Researcher: An arginine on a helix marks one side of this site, on a pyridoxamine 5'-phosphate oxidase family protein.

The target is: MTTTPMPVLEELSAAEALRLMAGVPVGRVVFTEGALPAIRPVHFVLDDGGIVFRIVGAQRLADGLHNTVVAFQTDEYQADRGDGWTVTATGHATRITDQDEIARLARQLPLPWSDRGHMFRIEPELVTGRRLTR

The starting minibinder, our first baseline, is: DEDDYTDVIRIAELGEGEYAVNGVLVDKETEDVYIINAYLEQKKGEKPVIDDVRLSKLNSPKISEEEAKEILKIAKKFMKKAFKKFKKNQ

Predicted complex (target, then binder):
Amino acid sequence: MTTTPMPVLEELSAAEALRLMAGVPVGRVVFTEGALPAIRPVHFVLDDGGIVFRIVGAQRLADGLHNTVVAFQTDEYQADRGDGWTVTATGHATRITDQDEIARLARQLPLPWSDRGHMFRIEPELVTGRRLTR
Amino acid sequence: DEDDYTDVIRIAELGEGEYAVNGVLVDKETEDVYIINAYLEQKKGEKPVIDDVRLSKLNSPKISEEEAKEILKIAKKFMKKAFKKFKKNQ
């Protein structure tokens, strides 16, 4: 056995996973589009236990995503320190159509160039995560 | 008390002197998770003012008024600390 420190991989509690997720501005929505896996990076916020994001696309994209089970993944890795984490939340995605809720959440989701897009909410039904430390 | 919680708070500039503040507090002992969103304003040369604070507790439909008051007090301290760090790095 070498004297080189081995990395430690640990499972995260749901609470720690959500805390880590809250610290990054971008995640990935993983869903099925036309029987194929699709991944879209999106800015997001946590609101009342839900993951809220805006996704740009055709109406067909929004229709196909609504009321489906998706995954949402966030991570952060510090290559120079050899540590990092990943968190995945799985749940139903639903489109937000209430104009008062859209207006409220828009003050929490800055858009770099456009207010176009469809606003969605994922209610997490399963949250898992792992952390690698050295 | 602040020492009983861990926090992650992220700040995004919405416009000059206006910021979205988003974060999570986790009780170190119970692992209760509180989700916090706020709006922050700071005029040049003045103290920041935290406004429009929303608080929810994960997997709990009810929070007593006493618990909410306690968590909001702690959250505001963490938000102010996070904002100072954010401005230092701008």

Modeller: Every structure and outcome here is computed, and none is measured. That arginine is the target's Arg19, and the binder faces the site mainly with its strands.

Researcher: Does R54A/S56D in the binder favour or disfavour binding?

Modeller: It is predicted to disfavour it heavily. Arg54 lies against the target's Arg104 despite their like charges, and Ser56 hydrogen-bonds to the target's Asp48. The mutant has no reliable placement. Aspartate beside aspartate may repel, but neither mutation is isolated.

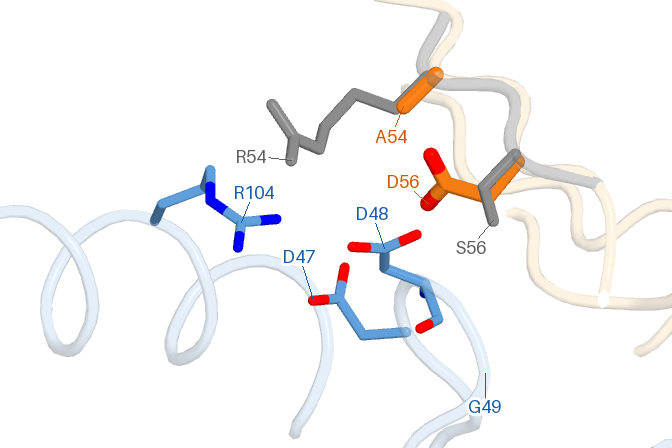
R54A/S56D overlaid on the baseline pose near Asp48 and Arg104, with old side chains gray, new ones orange and target residues blue. Throughout, dashed lines are the polar contacts of just the one model drawn; the text counts only contacts that most of the models share.

Researcher: Would V24Q bind any differently from the baseline?

Modeller: Yes, far more weakly, by prediction. The binder's Val24, on strand 2, nestles against the target's Arg19 and Ala22. Glutamine yields no trustworthy complex, perhaps because a longer side chain crowds that helix.

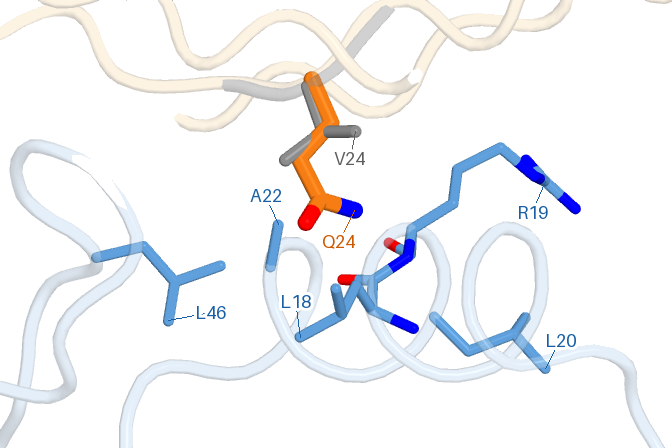
V24Q overlaid on the baseline pose, by the target's Leu18, Arg19 and Ala22.

Researcher: What would you anticipate from A38P?

Modeller: A steep predicted decline. The binder's Ala38 only grazes the target's Gln108, yet the mutant cannot be placed convincingly. Proline lacks a backbone amide hydrogen and probably disturbs strand 3.

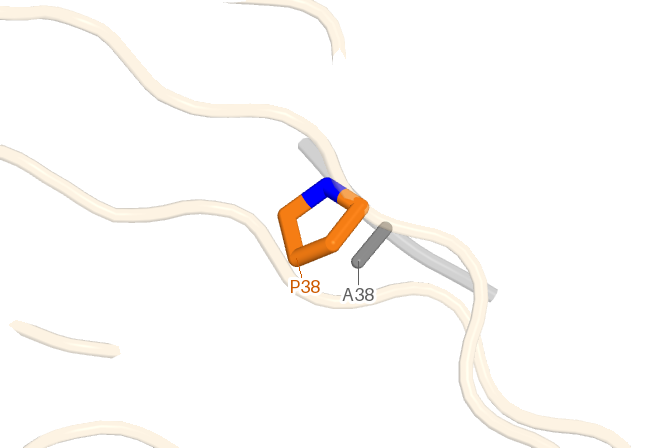
A38P, with no target residue near enough to draw.

Researcher: Would A20Q/S56D help or hurt?

Modeller: It is expected to hurt badly. The binder's Ala20 rests on the target's Gln108, Ser56 bonds to Asp48, and replacing both leaves no dependable pose. S56D recurring casts suspicion on it without proving blame.

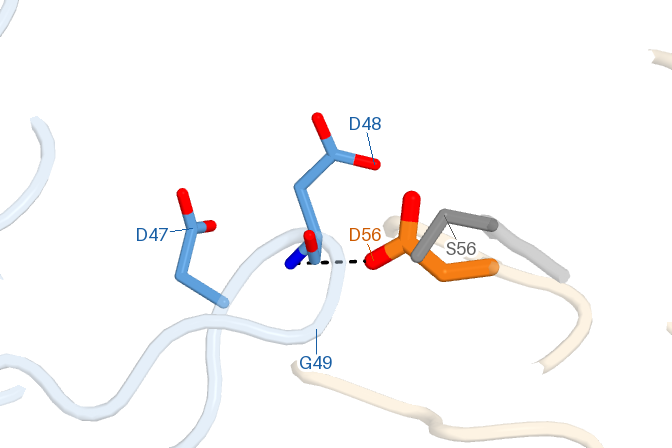
S56D beside the target's Asp47, Asp48 and Gly49.

Researcher: Is D7S/I35F favourable or unfavourable?

Modeller: Favourable in the model, and it becomes the baseline. On strand 3, Phe35 extends isoleucine's contact with the target's Leu46 to Asp48 and Gly49, plausibly through its broad ring. Ser7 brushes Arg19, where aspartate had no steady contact. The binder's Asn37 gains a hydrogen bond to Gln108, while Asp52 loses its salt bridge to Arg107. The two mutations share the credit.

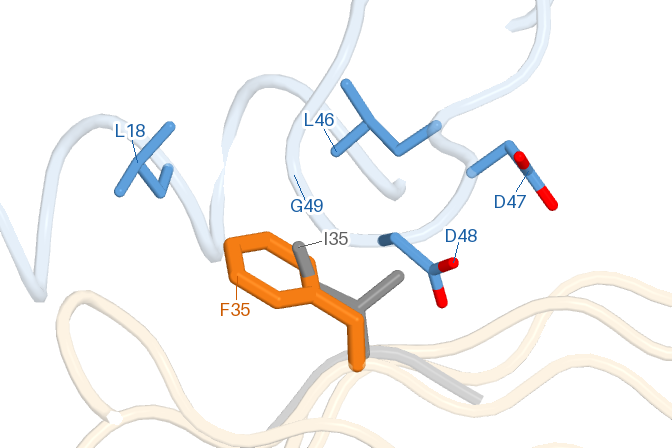
I35F with the target's Leu46, Asp48 and Gly49.

Researcher: Does V8T change binding?

Modeller: Yes, predicted binding is stronger, so it is carried forward. On strand 1, threonine keeps valine's contacts with the target's Arg19 and Ala22 and hydrogen-bonds to both side chain and backbone of Arg19. The binder's Ser7 backbone bonds there too. A hydroxyl added to a similar shape likely explains the gain.

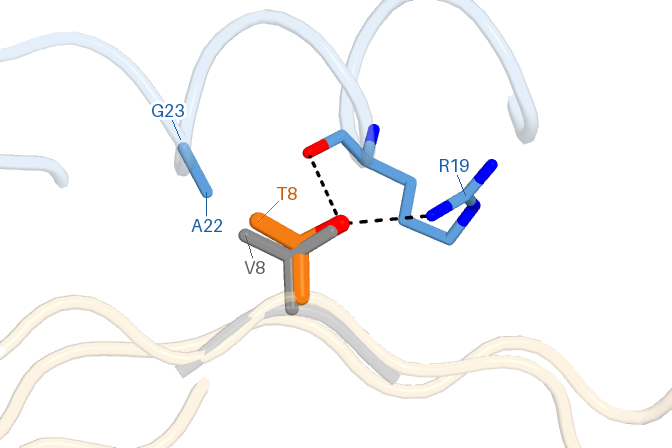
V8T with the target's Arg19, Ala22 and Gly23.

Researcher: What do you expect of N37T/D52N?

Modeller: Essentially no predicted change, so the baseline stays. Thr37 gives up asparagine's hydrogen bonds to the target's Gln108 and Leu46 backbone, and binder position 52 has no steady contact either way. A new salt bridge from the binder's Arg54 to Asp48 may compensate.

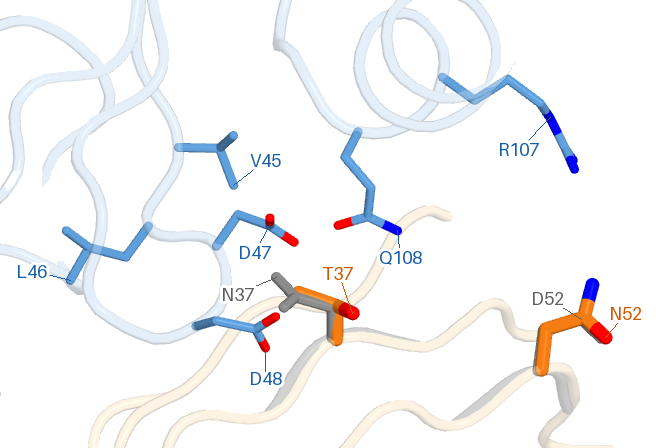
N37T/D52N near the target's Leu46, Arg107 and Gln108.

Researcher: Does E18D/F35W help or hurt?

Modeller: It hurts, in the prediction. The binder's Asp18 loses glutamate's faint touch on the target's Arg107. Trp35 reaches Leu18 and Leu46 and keeps Gly49, but leaves Asp48. The larger ring may fit less well, though either mutation could be responsible.

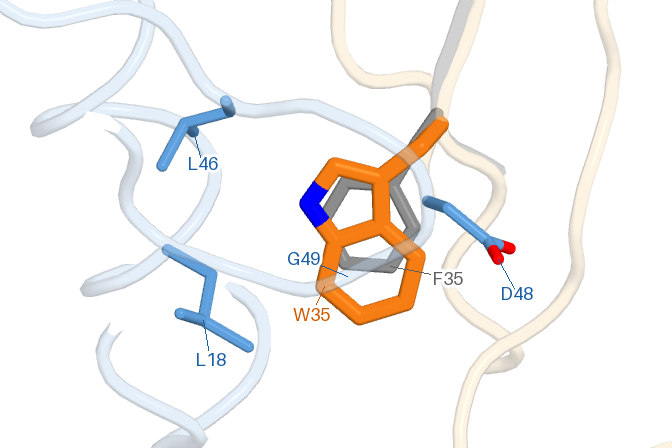
F35W among the target's Leu18, Leu46, Asp48 and Gly49.

Researcher: Does S56A/L58I favour binding or disfavour it?

Modeller: Neither, as modelled, and it is not kept. Ala56 still touches the target's Asp48 without the hydrogen bond, so that bond seems dispensable. In the binder's loop, Ile58 trades a light touch on Leu18 for contact with Gly49.

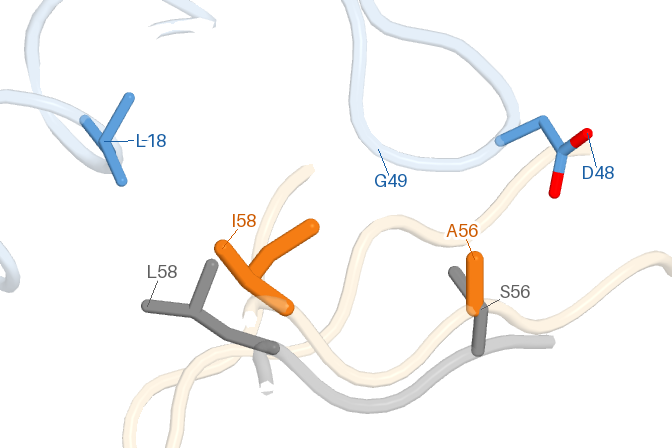
S56A/L58I with the target's Leu18, Asp48 and Gly49.

Researcher: Would V33I bind differently?

Modeller: Yes, more weakly by prediction. Both side chains meet the target's Ala15 from strand 3, but the mutant loses hydrogen bonds to Arg19 and Gln108, despite gains elsewhere. The extra carbon may nudge the binder out of position.

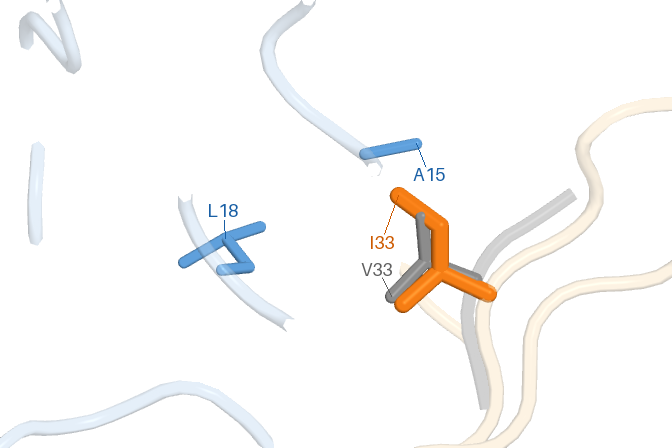
V33I facing the target's Ala15 and Leu18.

Researcher: What outcome do you anticipate for L14N?

Modeller: About the same predicted binding, so it is set aside. The binder's Leu14 only skims the target's Arg107, whereas asparagine bonds to its backbone. Asp52 regains its salt bridge, but lost bonds to Arg19 and Gln108 may cancel these gains.

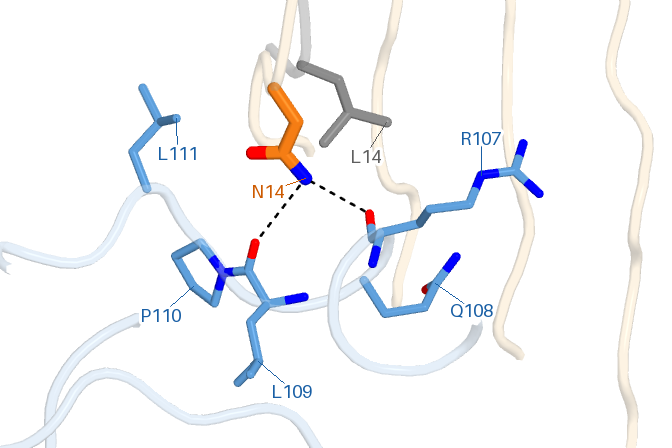
L14N near the target's Arg107, Leu109 and Pro110.

Researcher: Would S7N/F35N help or hurt?

Modeller: Neither, really, in the model, and the baseline stands. Binder position 7 keeps its backbone bond to the target's Arg19. Asn35 touches Leu46 and hydrogen-bonds to the backbone of Asp47, Asp48 and Gly49. That loop apparently accepts an amide in place of a ring.

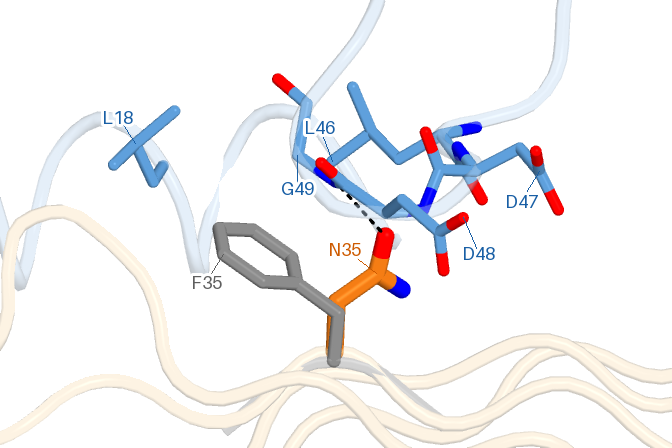
F35N with the target's Leu46, Asp47, Asp48 and Gly49.

Researcher: Is R10Q favourable or unfavourable?

Modeller: Unfavourable, by prediction. From strand 1, Arg10 lies across the target's Gly23, Val24 and Pro25. Glutamine bonds to that valine's backbone but loses Pro25, and the binder's Ser7 lets go of Arg19. Arginine's reach or charge probably matters.

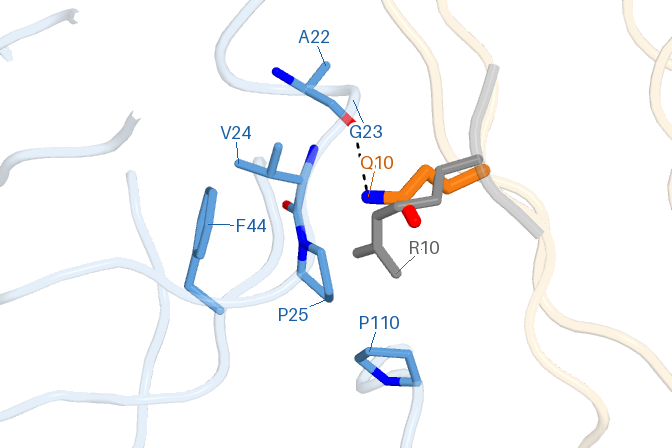
R10Q over the target's Gly23, Val24 and Pro25.

Researcher: Does T6D/L14M bind any differently?

Modeller: Yes, more strongly in the model, making it the new baseline. The binder's Asp6 settles against the target's Arg19, which threonine only grazed, and opposite charges may help. Flexible Met14 reaches the nonpolar Leu109 and Pro110. Arg10 gains hydrogen bonds to the target backbone at Ala22, Val24 and Phe44, though some bonds to Arg19 and Gln108 go. Neither mutation can claim the gain alone.

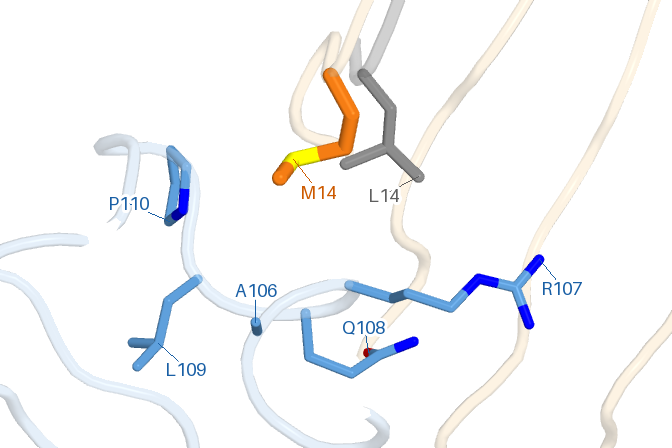
L14M with the target's Arg107, Leu109 and Pro110.

Researcher: What would you expect from V24M/S56Y?

Modeller: A large predicted decline. The binder's Val24 sits against the target's Leu18, Arg19 and Ala22, and Ser56 bonds to Asp48. Enlarging both leaves no credible pose. Crowding would fit the V24Q result, but the tyrosine could also be responsible.

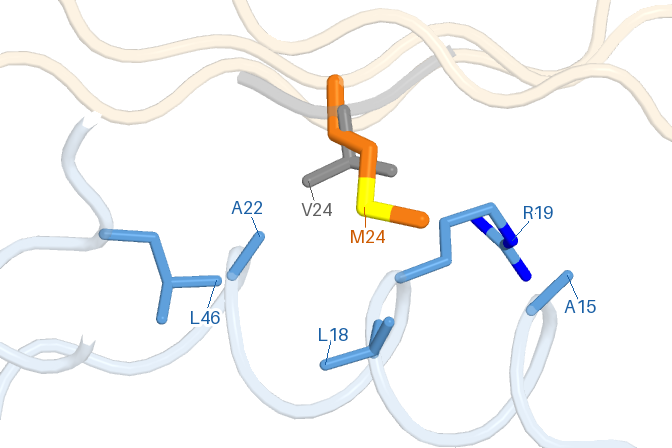
V24M by the target's Leu18, Arg19 and Ala22.

Researcher: Does A20Q alone help or hurt?

Modeller: It is predicted to hurt. Like alanine, glutamine touches the target's Gln108, but the binder's Met14 loses Leu109 and Pro110, and Asn22 loses Val45. Its bulk may hold strand 2 away. The drop is milder than with S56D alongside, albeit on a different baseline.

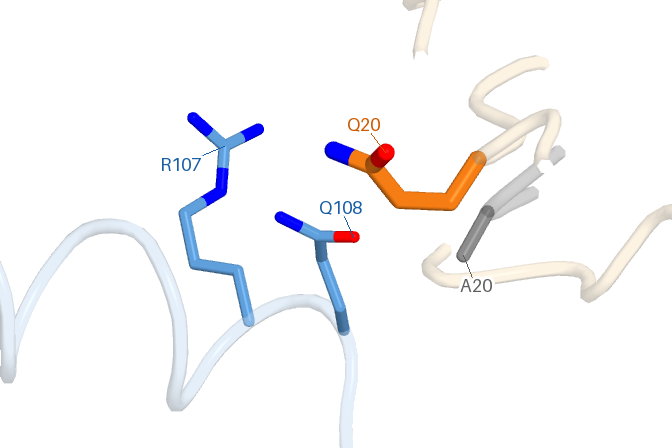
A20Q beside the target's Arg107 and Gln108.

Researcher: Does Y39H favour or disfavour binding?

Modeller: Neither, by prediction, so tyrosine stays. The binder's Tyr39 leans on the target's Arg107, while histidine makes no steady contact. That contact seems to contribute little.

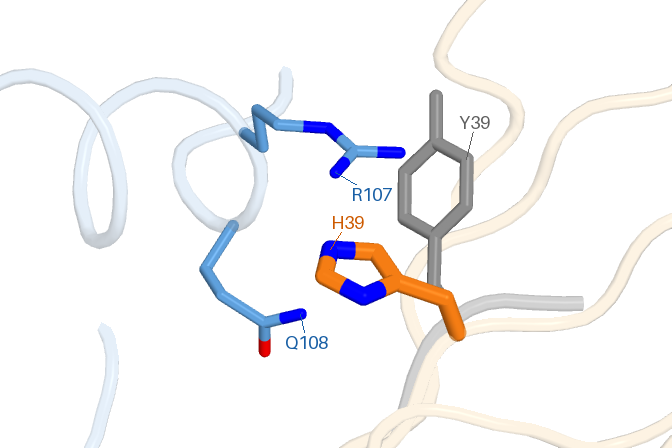
Y39H near the target's Arg107 and Gln108.

Researcher: Would E31S bind differently?

Modeller: No, predicted binding is essentially unchanged, and it is not adopted. The binder's Glu31 brushes the target's Ser13 and Ala15, and serine only Ala15, so there is probably little to lose.

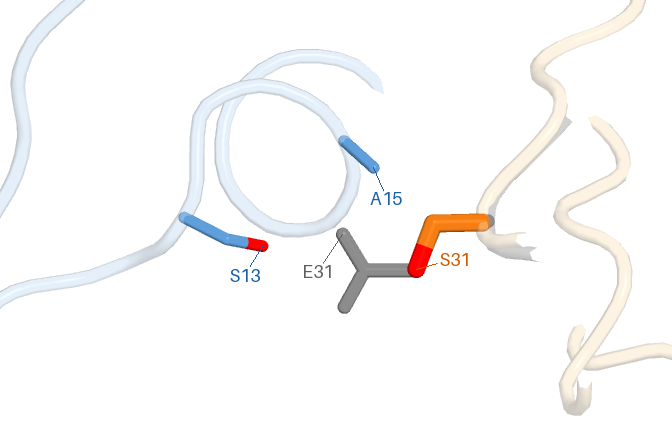
E31S near the target's Ser13 and Ala15.

Researcher: What do you anticipate for N37I?

Modeller: Essentially no predicted change, so asparagine remains. Isoleucine exchanges the hydrogen bond to the target's Leu46 backbone for contact with Val45 and Gln108. The binder's Asn22 switches from Gln108 to that backbone, perhaps covering the loss.

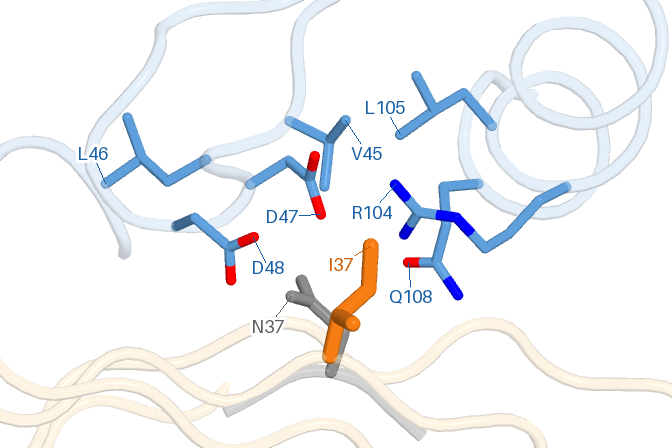
N37I with the target's Val45, Leu46 and Gln108.

Researcher: Which design is best overall?

Modeller: The one carrying T6D/D7S/V8T/L14M/I35F, predicted to bind far better than the start, with a confidently modelled interface.

Its sequence is: DEDDYDSTIRIAEMGEGEYAVNGVLVDKETEDVYFINAYLEQKKGEKPVIDDVRLSKLNSPKISEEEAKEILKIAKKFMKKAFKKFKKNQ

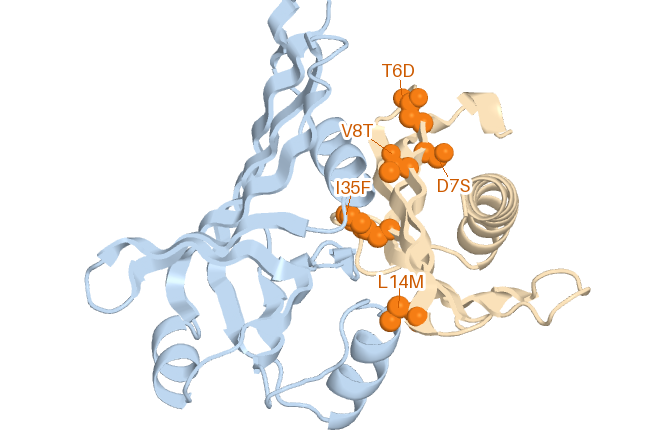
The final complex, with the target pale blue, the binder pale orange and side chains differing from the start as orange spheres.

Researcher: What does this target want from a binder?

Modeller: At the target's Arg19 helix, the predictions favour the binder's Thr8 for hydrogen bonding and compact valines at 24 and 33. They favour a long Arg10 across the Gly23 to Pro25 stretch and a small Ala20 against Gln108. Asp6 by Arg19 and Met14 on Leu109 and Pro110 are supported as a pair. Facing the Leu46 to Gly49 stretch, Phe35 serves, and asparagine looks comparable. Binder positions 31, 37 and 39 tolerate the changes tried.

The predictions argue against proline at binder position 38 and larger side chains at 20, 24 and 33. Tryptophan at 35 and aspartate or tyrosine at 56 are also suspect, though each appears only alongside another mutation.